# Shaping a minibinder for an Aspergillus lipocalin-like protein

The target, a lipocalin-like domain-containing protein from Aspergillus: MEIPADITLKTLKGSWTLDKSISDDMDPILKLQGVGWLTRKGIGAATLTLTFDSTVSDTQTTTITMRQTLTGGIGGSTEERIMDWAERERANHIYGNVMSRSQLVKGVKSDGAVRPDLELQSTSDNESIKQEIKNFLQAGQPYLAPGHEGEAEIPDLYIHDFGRNENGGWTAEQVWSIEVIDSQRYLTRRIAAVREDGYELARLVYKFAGL

The 71-residue starting binder: MEKKRKELREFLKEIKKIAEEDGKEVTAEDILEAVRLIVFYISYVLFGWNPEDFELSEEDEKLLRELLKEL

Computed backbone of the complex, before any changes:
Amino acid sequence: MEIPADITLKTLKGSWTLDKSISDDMDPILKLQGVGWLTRKGIGAATLTLTFDSTVSDTQTTTITMRQTLTGGIGGSTEERIMDWAERERANHIYGNVMSRSQLVKGVKSDGAVRPDLELQSTSDNESIKQEIKNFLQAGQPYLAPGHEGEAEIPDLYIHDFGRNENGGWTAEQVWSIEVIDSQRYLTRRIAAVREDGYELARLVYKFAGL
Amino acid sequence: MEKKRKELREFLKEIKKIAEEDGKEVTAEDILEAVRLIVFYISYVLFGWNPEDFELSEEDEKLLRELLKEL
Repeated sequence: MEIPADITLKTLKGSWTLDKSISDDMDPILKLQGVGWLTRKGIGAATLTLTFDSTVSDTQTTTITMRQTLTGGIGGSTEERIMDWAERERANHIYGNVMSRSQLVKGVKSDGAVRPDLELQSTSDNESIKQEIKNFLQAGQPYLAPGHEGEAEIPDLYIHDFGRNENGGWTAEQVWSIEVIDSQRYLTRRIAAVREDGYELARLVYKFAGL
Repeated sequence: MEKKRKELREFLKEIKKIAEEDGKEVTAEDILEAVRLIVFYISYVLFGWNPEDFELSEEDEKLLRELLKEL
């Protein structure tokens, strides 16, 4: 199903289903984050659907809400993410303390591609790993938003998200984008999960399923 | 509604089959706990978002328990 032309990362709406045939395997990231074996296999077998809505406040701050469900519409916890880069902590009985922050970031045109203009939050004592993570999260795309053909920068083109789990000792850094794959537009998440003893990268690709 | 119920039944069958191929007998409660964790993990771990109040609804839990009895 084709994406309505007016959907952007700032105006996210509708339902999107994970397309496992063109997505990277989630299992390594889940394993790094301490997810048990049966749960990982279940996630691999599930139909995963994200449902979004978005609002903009009087102060021009975007809030994106997401509801995620699995096969048969089970689940459906709803989360809000305010795009103001403010740290917010939440404790829960599974992970303990988690800090997160999110922002919309601009795209910068360079070398025939558009890339997110962000400062890498993930850390590593290995410069080669840091560069690999940076290249992955800031992967260039030929996609250009309509009406920005002559501009060097495109505002609010990506979501940059960073989370840290103190108890688990890992971070997860993500860039959300609209990417063109085989001449079709998809919602993508590029995820870098980092831990003291390793890292994992995955691109997840979501197909639009309707409003 | 019947389509979603069928999809969920097939999903639960697959989880049970995977677990039993590891040579372990799994209970309905084991599978239900795995589903609870799946819903939590797909919202949080992959996304970096932090759900405030994660629990399966009583309706979802009842449906899952009904379907697990059929397996």

The binder's first helix lies along target W37, L38, A45 and L70. Its second helix and the following loop reach toward target Q68, Y95 and R189. Every structure here is a model, and every verdict on binding is a prediction drawn from it, not a measurement. Each round mutates the parent sequence, the best design so far.

## The second helix and its loop

Binder V45 touches target L30, Q33 and Y95, and binder F47, in the loop, touches target M66, W176 and R189. What happens to affinity with V45L and F47W? Predicted affinity holds steady, and the parent stays. The leucine keeps L30 and the tryptophan keeps M66 and W176, so the larger side chains seem mostly to trade contacts.

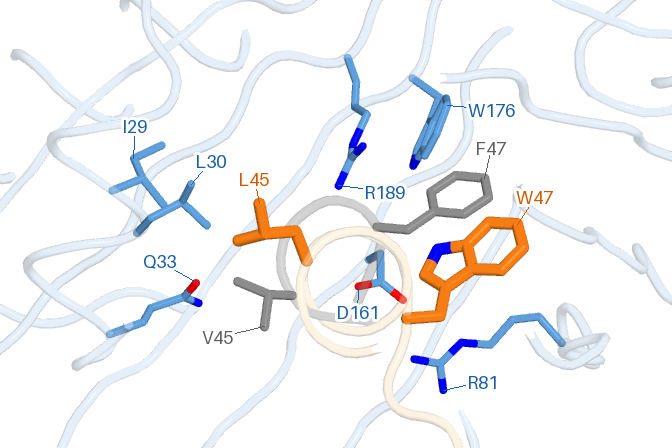
F47W and V45L near target L30, W176 and R189, with the old binder laid onto the new pose, old side chains gray, new ones orange and target residues blue. Each close-up shows one of several predicted models, with close polar atoms joined by dashes; some don't hold up in repeat predictions, and the text doesn't count them.

Binder I42 rests on target I43, L48 and Q68, while binder E55 has no lasting partner. Would you call I42D with E55K favourable? Yes, the prediction is favourable, and this becomes the parent sequence. The pose shifts, and the aspartate touches target M66 and forms a salt bridge with target R189. The lysine finds no partner, so the charge pair is the likelier cause.

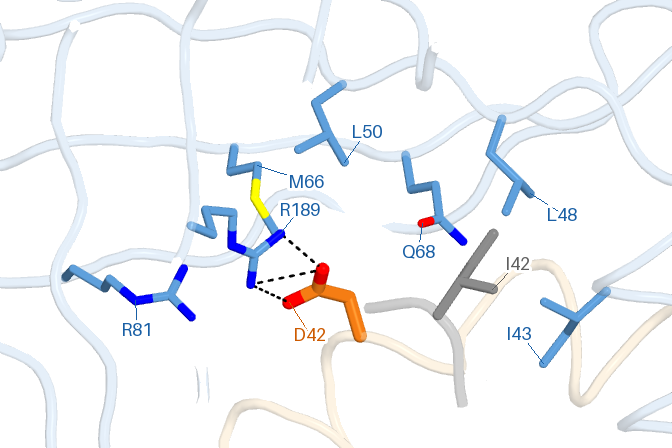
I42D with target M66, Q68 and R189.

Binder Y41 now lies against target I43 and Q68, beside that bridge. Does Y41Q with D42I do anything to binding? Yes, it weakens predicted binding, and we keep the parent. The glutamine hydrogen-bonds to target Y95, but isoleucine cannot pair with R189, which probably explains the loss.

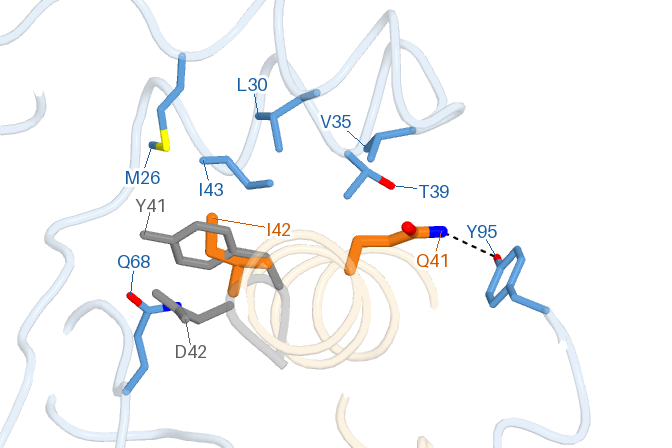
Y41Q and D42I with target I43, Q68 and Y95.

## The first helix and the loops

Binder I18, in the first helix, touches target K41, and binder D30, in the second, grazes target L38. How does affinity respond to I18L and D30L? Predicted affinity falls, so both are dropped. The leucines pack on K41 and L38 respectively, yet binder I38 loses target L70. The added hydrophobic contact may come at the expense of fit nearby.

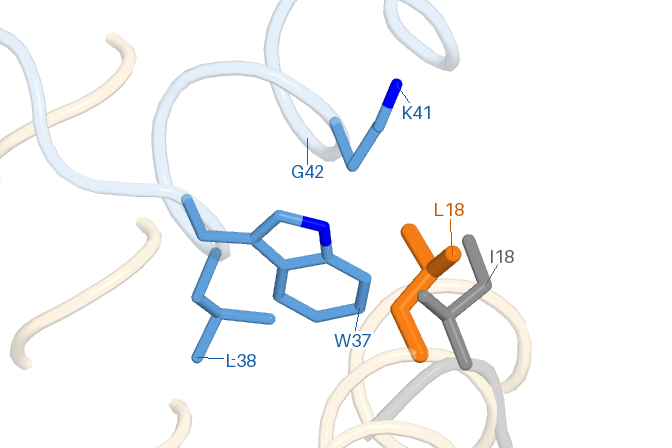
I18L with target W37, L38 and K41.

Binder F11 sits on target A45, A46, L70 and T71, and binder F47 now meets target R81 and S100. Is F11Y with F47L a favourable change? Yes, the model favours it, and we have a new parent sequence. Tyrosine keeps the ring's contacts and adds a hydrogen bond to the backbone of target G42, while the leucine only brushes target W170. That bond plausibly helps, though the mutations are not tested apart.

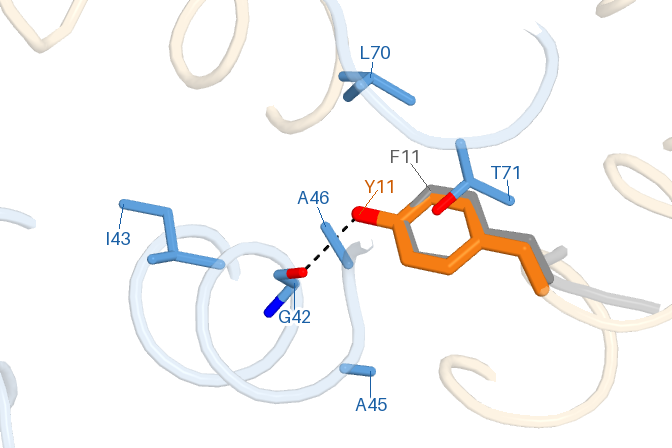
F11Y with target G42, A45, A46, L70 and T71.

Binder K24, in the loop after the first helix, leans on target W37, and binder G48 scarcely reaches target N165. Do K24R and G48W matter? Not really: they are predicted to be neutral, and the parent stands. Arginine keeps W37 and tryptophan meets target R90, but the pose shifts and binder V39 loses target L70 and I74, perhaps cancelling any gain.

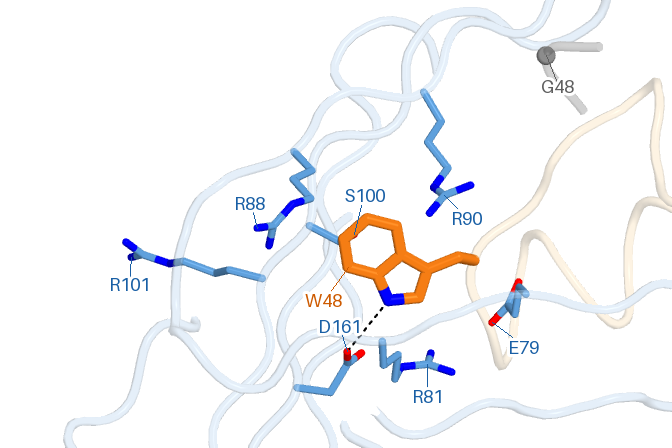
G48W near target R81 and R90, with the old binder laid onto the new pose.

## Across the two helices

In the second helix, binder L37 skims target T39, and binder Y41 covers target M26, L30 and I43. What becomes of affinity with L37M and Y41T? Computed affinity holds steady, leaving the parent in place. Methionine reaches target T39 and Y95, while threonine makes little contact. Either the ring is dispensable or the methionine compensates.

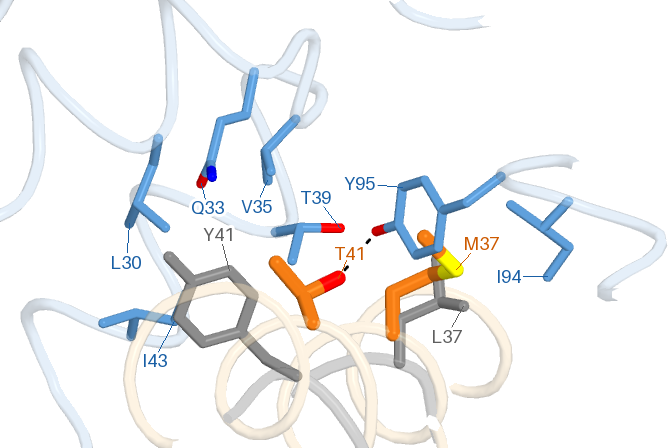
Y41T and L37M with target L30, T39 and Y95.

Binder I18 touches target W37 and K41, binder A19 touches W37, and binder L47 grazes target W170. Could I18T, A19R and L47A be favourable together? No, the prediction is strongly unfavourable, and none is kept. Threonine retains both partners, arginine meets target L38 instead, and alanine touches target Y95. Binder K24 also loses W37, so disturbed packing around that tryptophan may contribute.

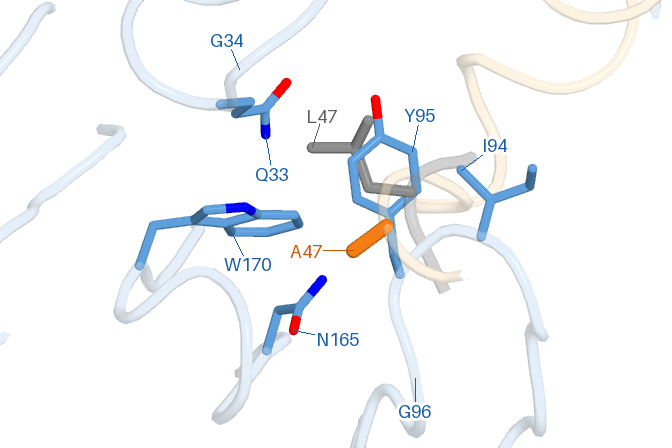
L47A with target Y95 and W170.

Take binder A19 again, on target W37, and binder D30, at the edge of target L38. Does A19G with D30N change binding? Yes, modelled binding weakens, and the parent remains. Glycine nearly loses W37, while asparagine still only grazes L38. Removing the methyl group probably costs packing and helix stability, though D30N may share the blame.

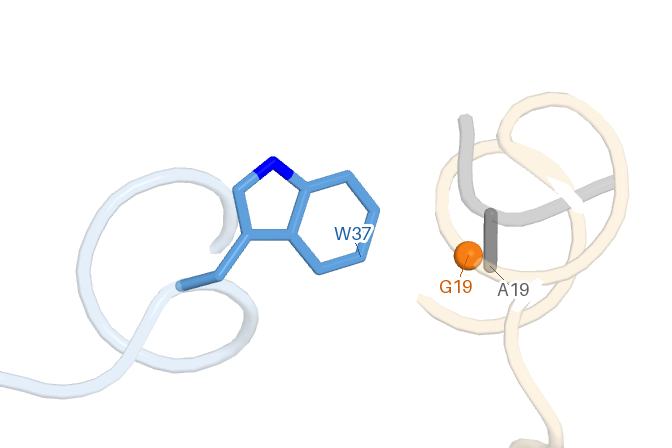
A19G with target W37.

Binder Y11 bonds to target G42 and covers the patch around target A45 and L70, while binder Y44 hardly touches target W170. Where does affinity go with Y11Q and Y44R? Predicted affinity falls sharply, and both are discarded. In a shifted pose, glutamine hydrogen-bonds to target T47 and T71 but gives up G42, A45 and L70. Arginine forms a salt bridge with target D161, yet sits near the positive target R81. Lost ring packing and charge repulsion could each outweigh the new bonds.

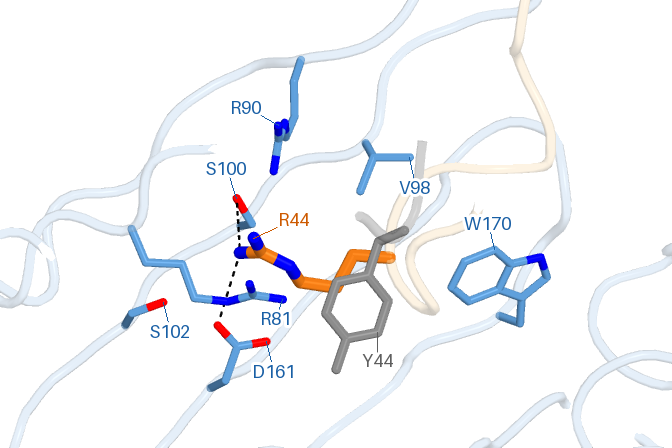
Y44R with target R81, S100 and D161.

Consider binder Y41, on target M26, L30 and I43, together with the lightly engaged binder Y44. Is Y41T with Y44I favourable? It is predicted to be neither favourable nor harmful, so the parent carries on. Threonine barely reaches target Q68, and isoleucine settles on target Y95. With Y41T tolerated a second time, that ring looks optional in this parent.

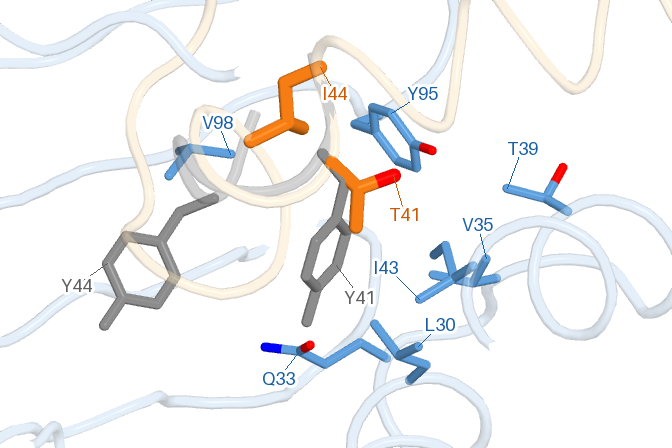
Y41T and Y44I with target L30, I43 and Y95.

## Around the target's glycine-rich loop

Binder E7, in the first helix, brushes target T71 and G72, and binder V35, in the second, brushes target L70. Do E7Q and V35Y affect binding? Yes, computed binding weakens, and neither is retained. Glutamine stays peripheral. Tyrosine packs on target L70 and I74 and bonds to the I74 backbone, but binder V39 loses I74 and G75, as though the ring displaces its neighbour.

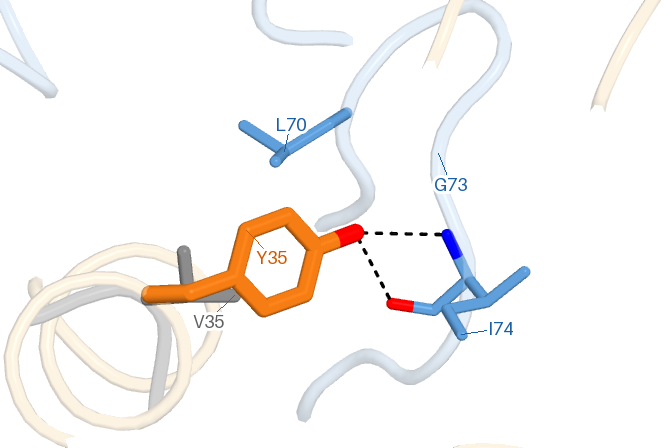
V35Y with target L70, G73 and I74.

Now pair binder E7, beside target T71 and G72, with binder K24, on target W37. What happens to affinity with E7Q and K24I? Predicted affinity holds steady, as does the parent. Both new residues keep the old contacts. E7Q thus appears harmless, pointing to V35Y as the previous round's problem.

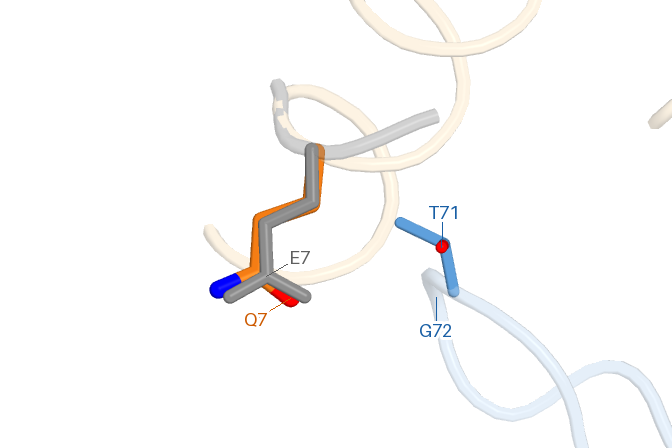
E7Q with target T71 and G72.

## From the first helix to the loop after the second

Binder E7 borders target T71, binder Y11 spans target G42 to T71, and binder Y41 covers target M26, L30 and I43. Would E7D, Y11A and Y41I be favourable? No, they are predicted to be very unfavourable, and we keep the parent. Aspartate barely touches T71, isoleucine retains L30 and I43, and alanine keeps only T71. Since positions 7 and 41 tolerate other mutations, losing the Y11 ring is the leading suspect.

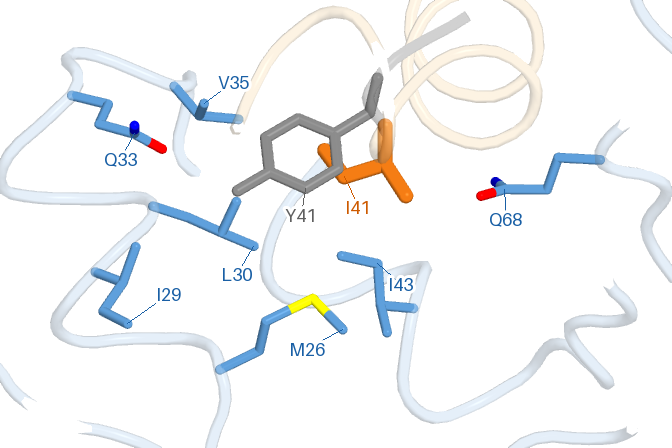
Y41I with target M26, L30 and I43.

Binder K24 rests on target W37, binder L37 skims target T39, and binder L46, in the loop, has no stable contact. Do K24R, L37M and L46S do anything? Yes, they strengthen predicted binding, giving a new parent sequence. The pose shifts, with arginine still on W37, methionine on target I94, and serine hydrogen-bonded to target R81. K24R and L37M each appear in earlier neutral rounds, so the serine may be decisive, but it is never tested alone.

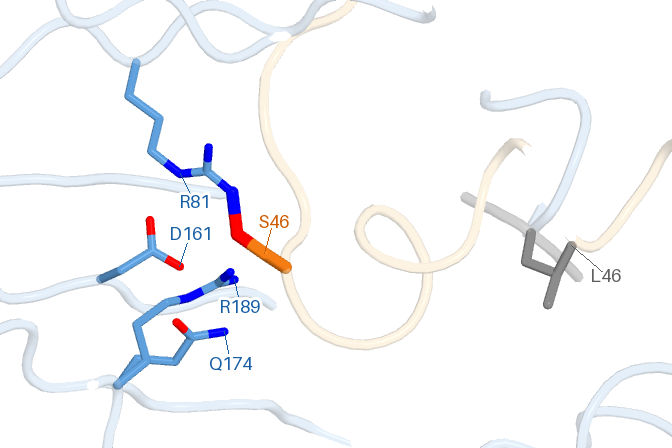
L46S near target R81 and Q174, with the old binder laid onto the new pose.

In the second helix, binder A34 touches target L38, binder V35 grazes target I74, and binder I38 nestles among target T39, G42, I43 and L70. How does affinity fare with A34E, V35A and I38L? Predicted affinity falls steeply, and the parent stays. The model cannot place this binder with confidence, so no contacts explain the result. A charge against L38 or a reshaped side chain at binder position 38 could spoil a close fit.

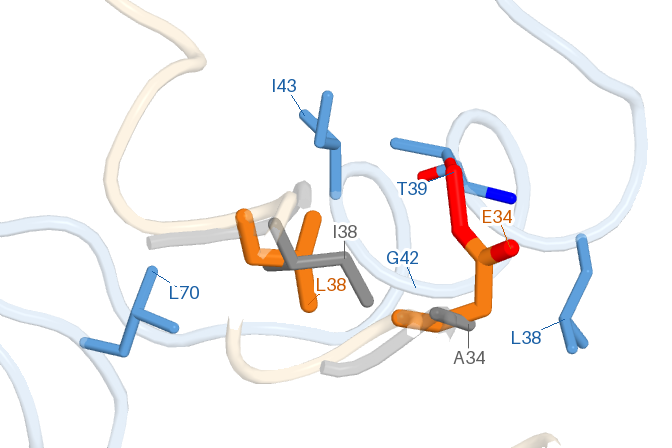
I38L and A34E with target L38, G42, I43 and L70.

## The whole interface

The best design carries F11Y, K24R, L37M, I42D, L46S, F47L and E55K. It has a confidently modelled interface and is predicted to bind far better than the start.

Its sequence: MEKKRKELREYLKEIKKIAEEDGREVTAEDILEAVRMIVFYDSYVSLGWNPEDFKLSEEDEKLLRELLKEL

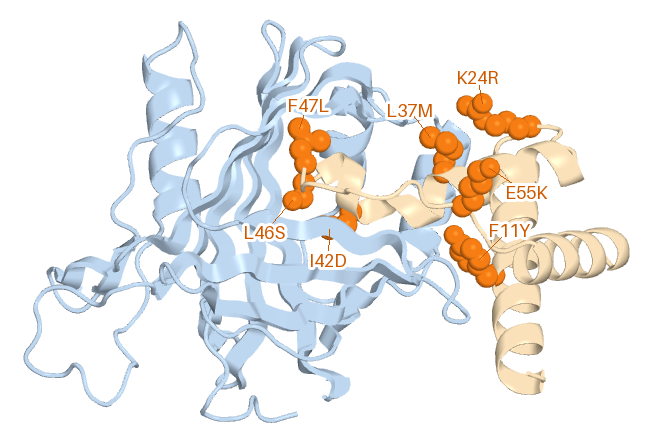
The final complex, with the target pale blue, the binder pale orange and the side chains that differ from the start as orange spheres.

What does this target want from a binder? The predictions favour an aromatic ring at binder position 11, on target A45, A46 and L70, with tyrosine also bonding to the G42 backbone. They favour aspartate at binder 42, opposite target R189, and a small polar residue at binder 46, beside target R81.

Around these, the models favour keeping the compact hydrophobic contacts: binder I18 and A19 on target W37, binder A34 on target L38, and binder I38 and V39 on target L70. Binder Y41, Y44 and L47 pack extensively in the final pose, although both tyrosines are replaceable in an earlier parent. Binder position 24 accepts varied side chains.

The predictions discourage removing the ring at binder 11 or the charge at 42, crowding position 35, and replacing A19 or D30. These lessons come from combined mutations, so each is an inference. A new contact seems worth having only when the packing around it survives.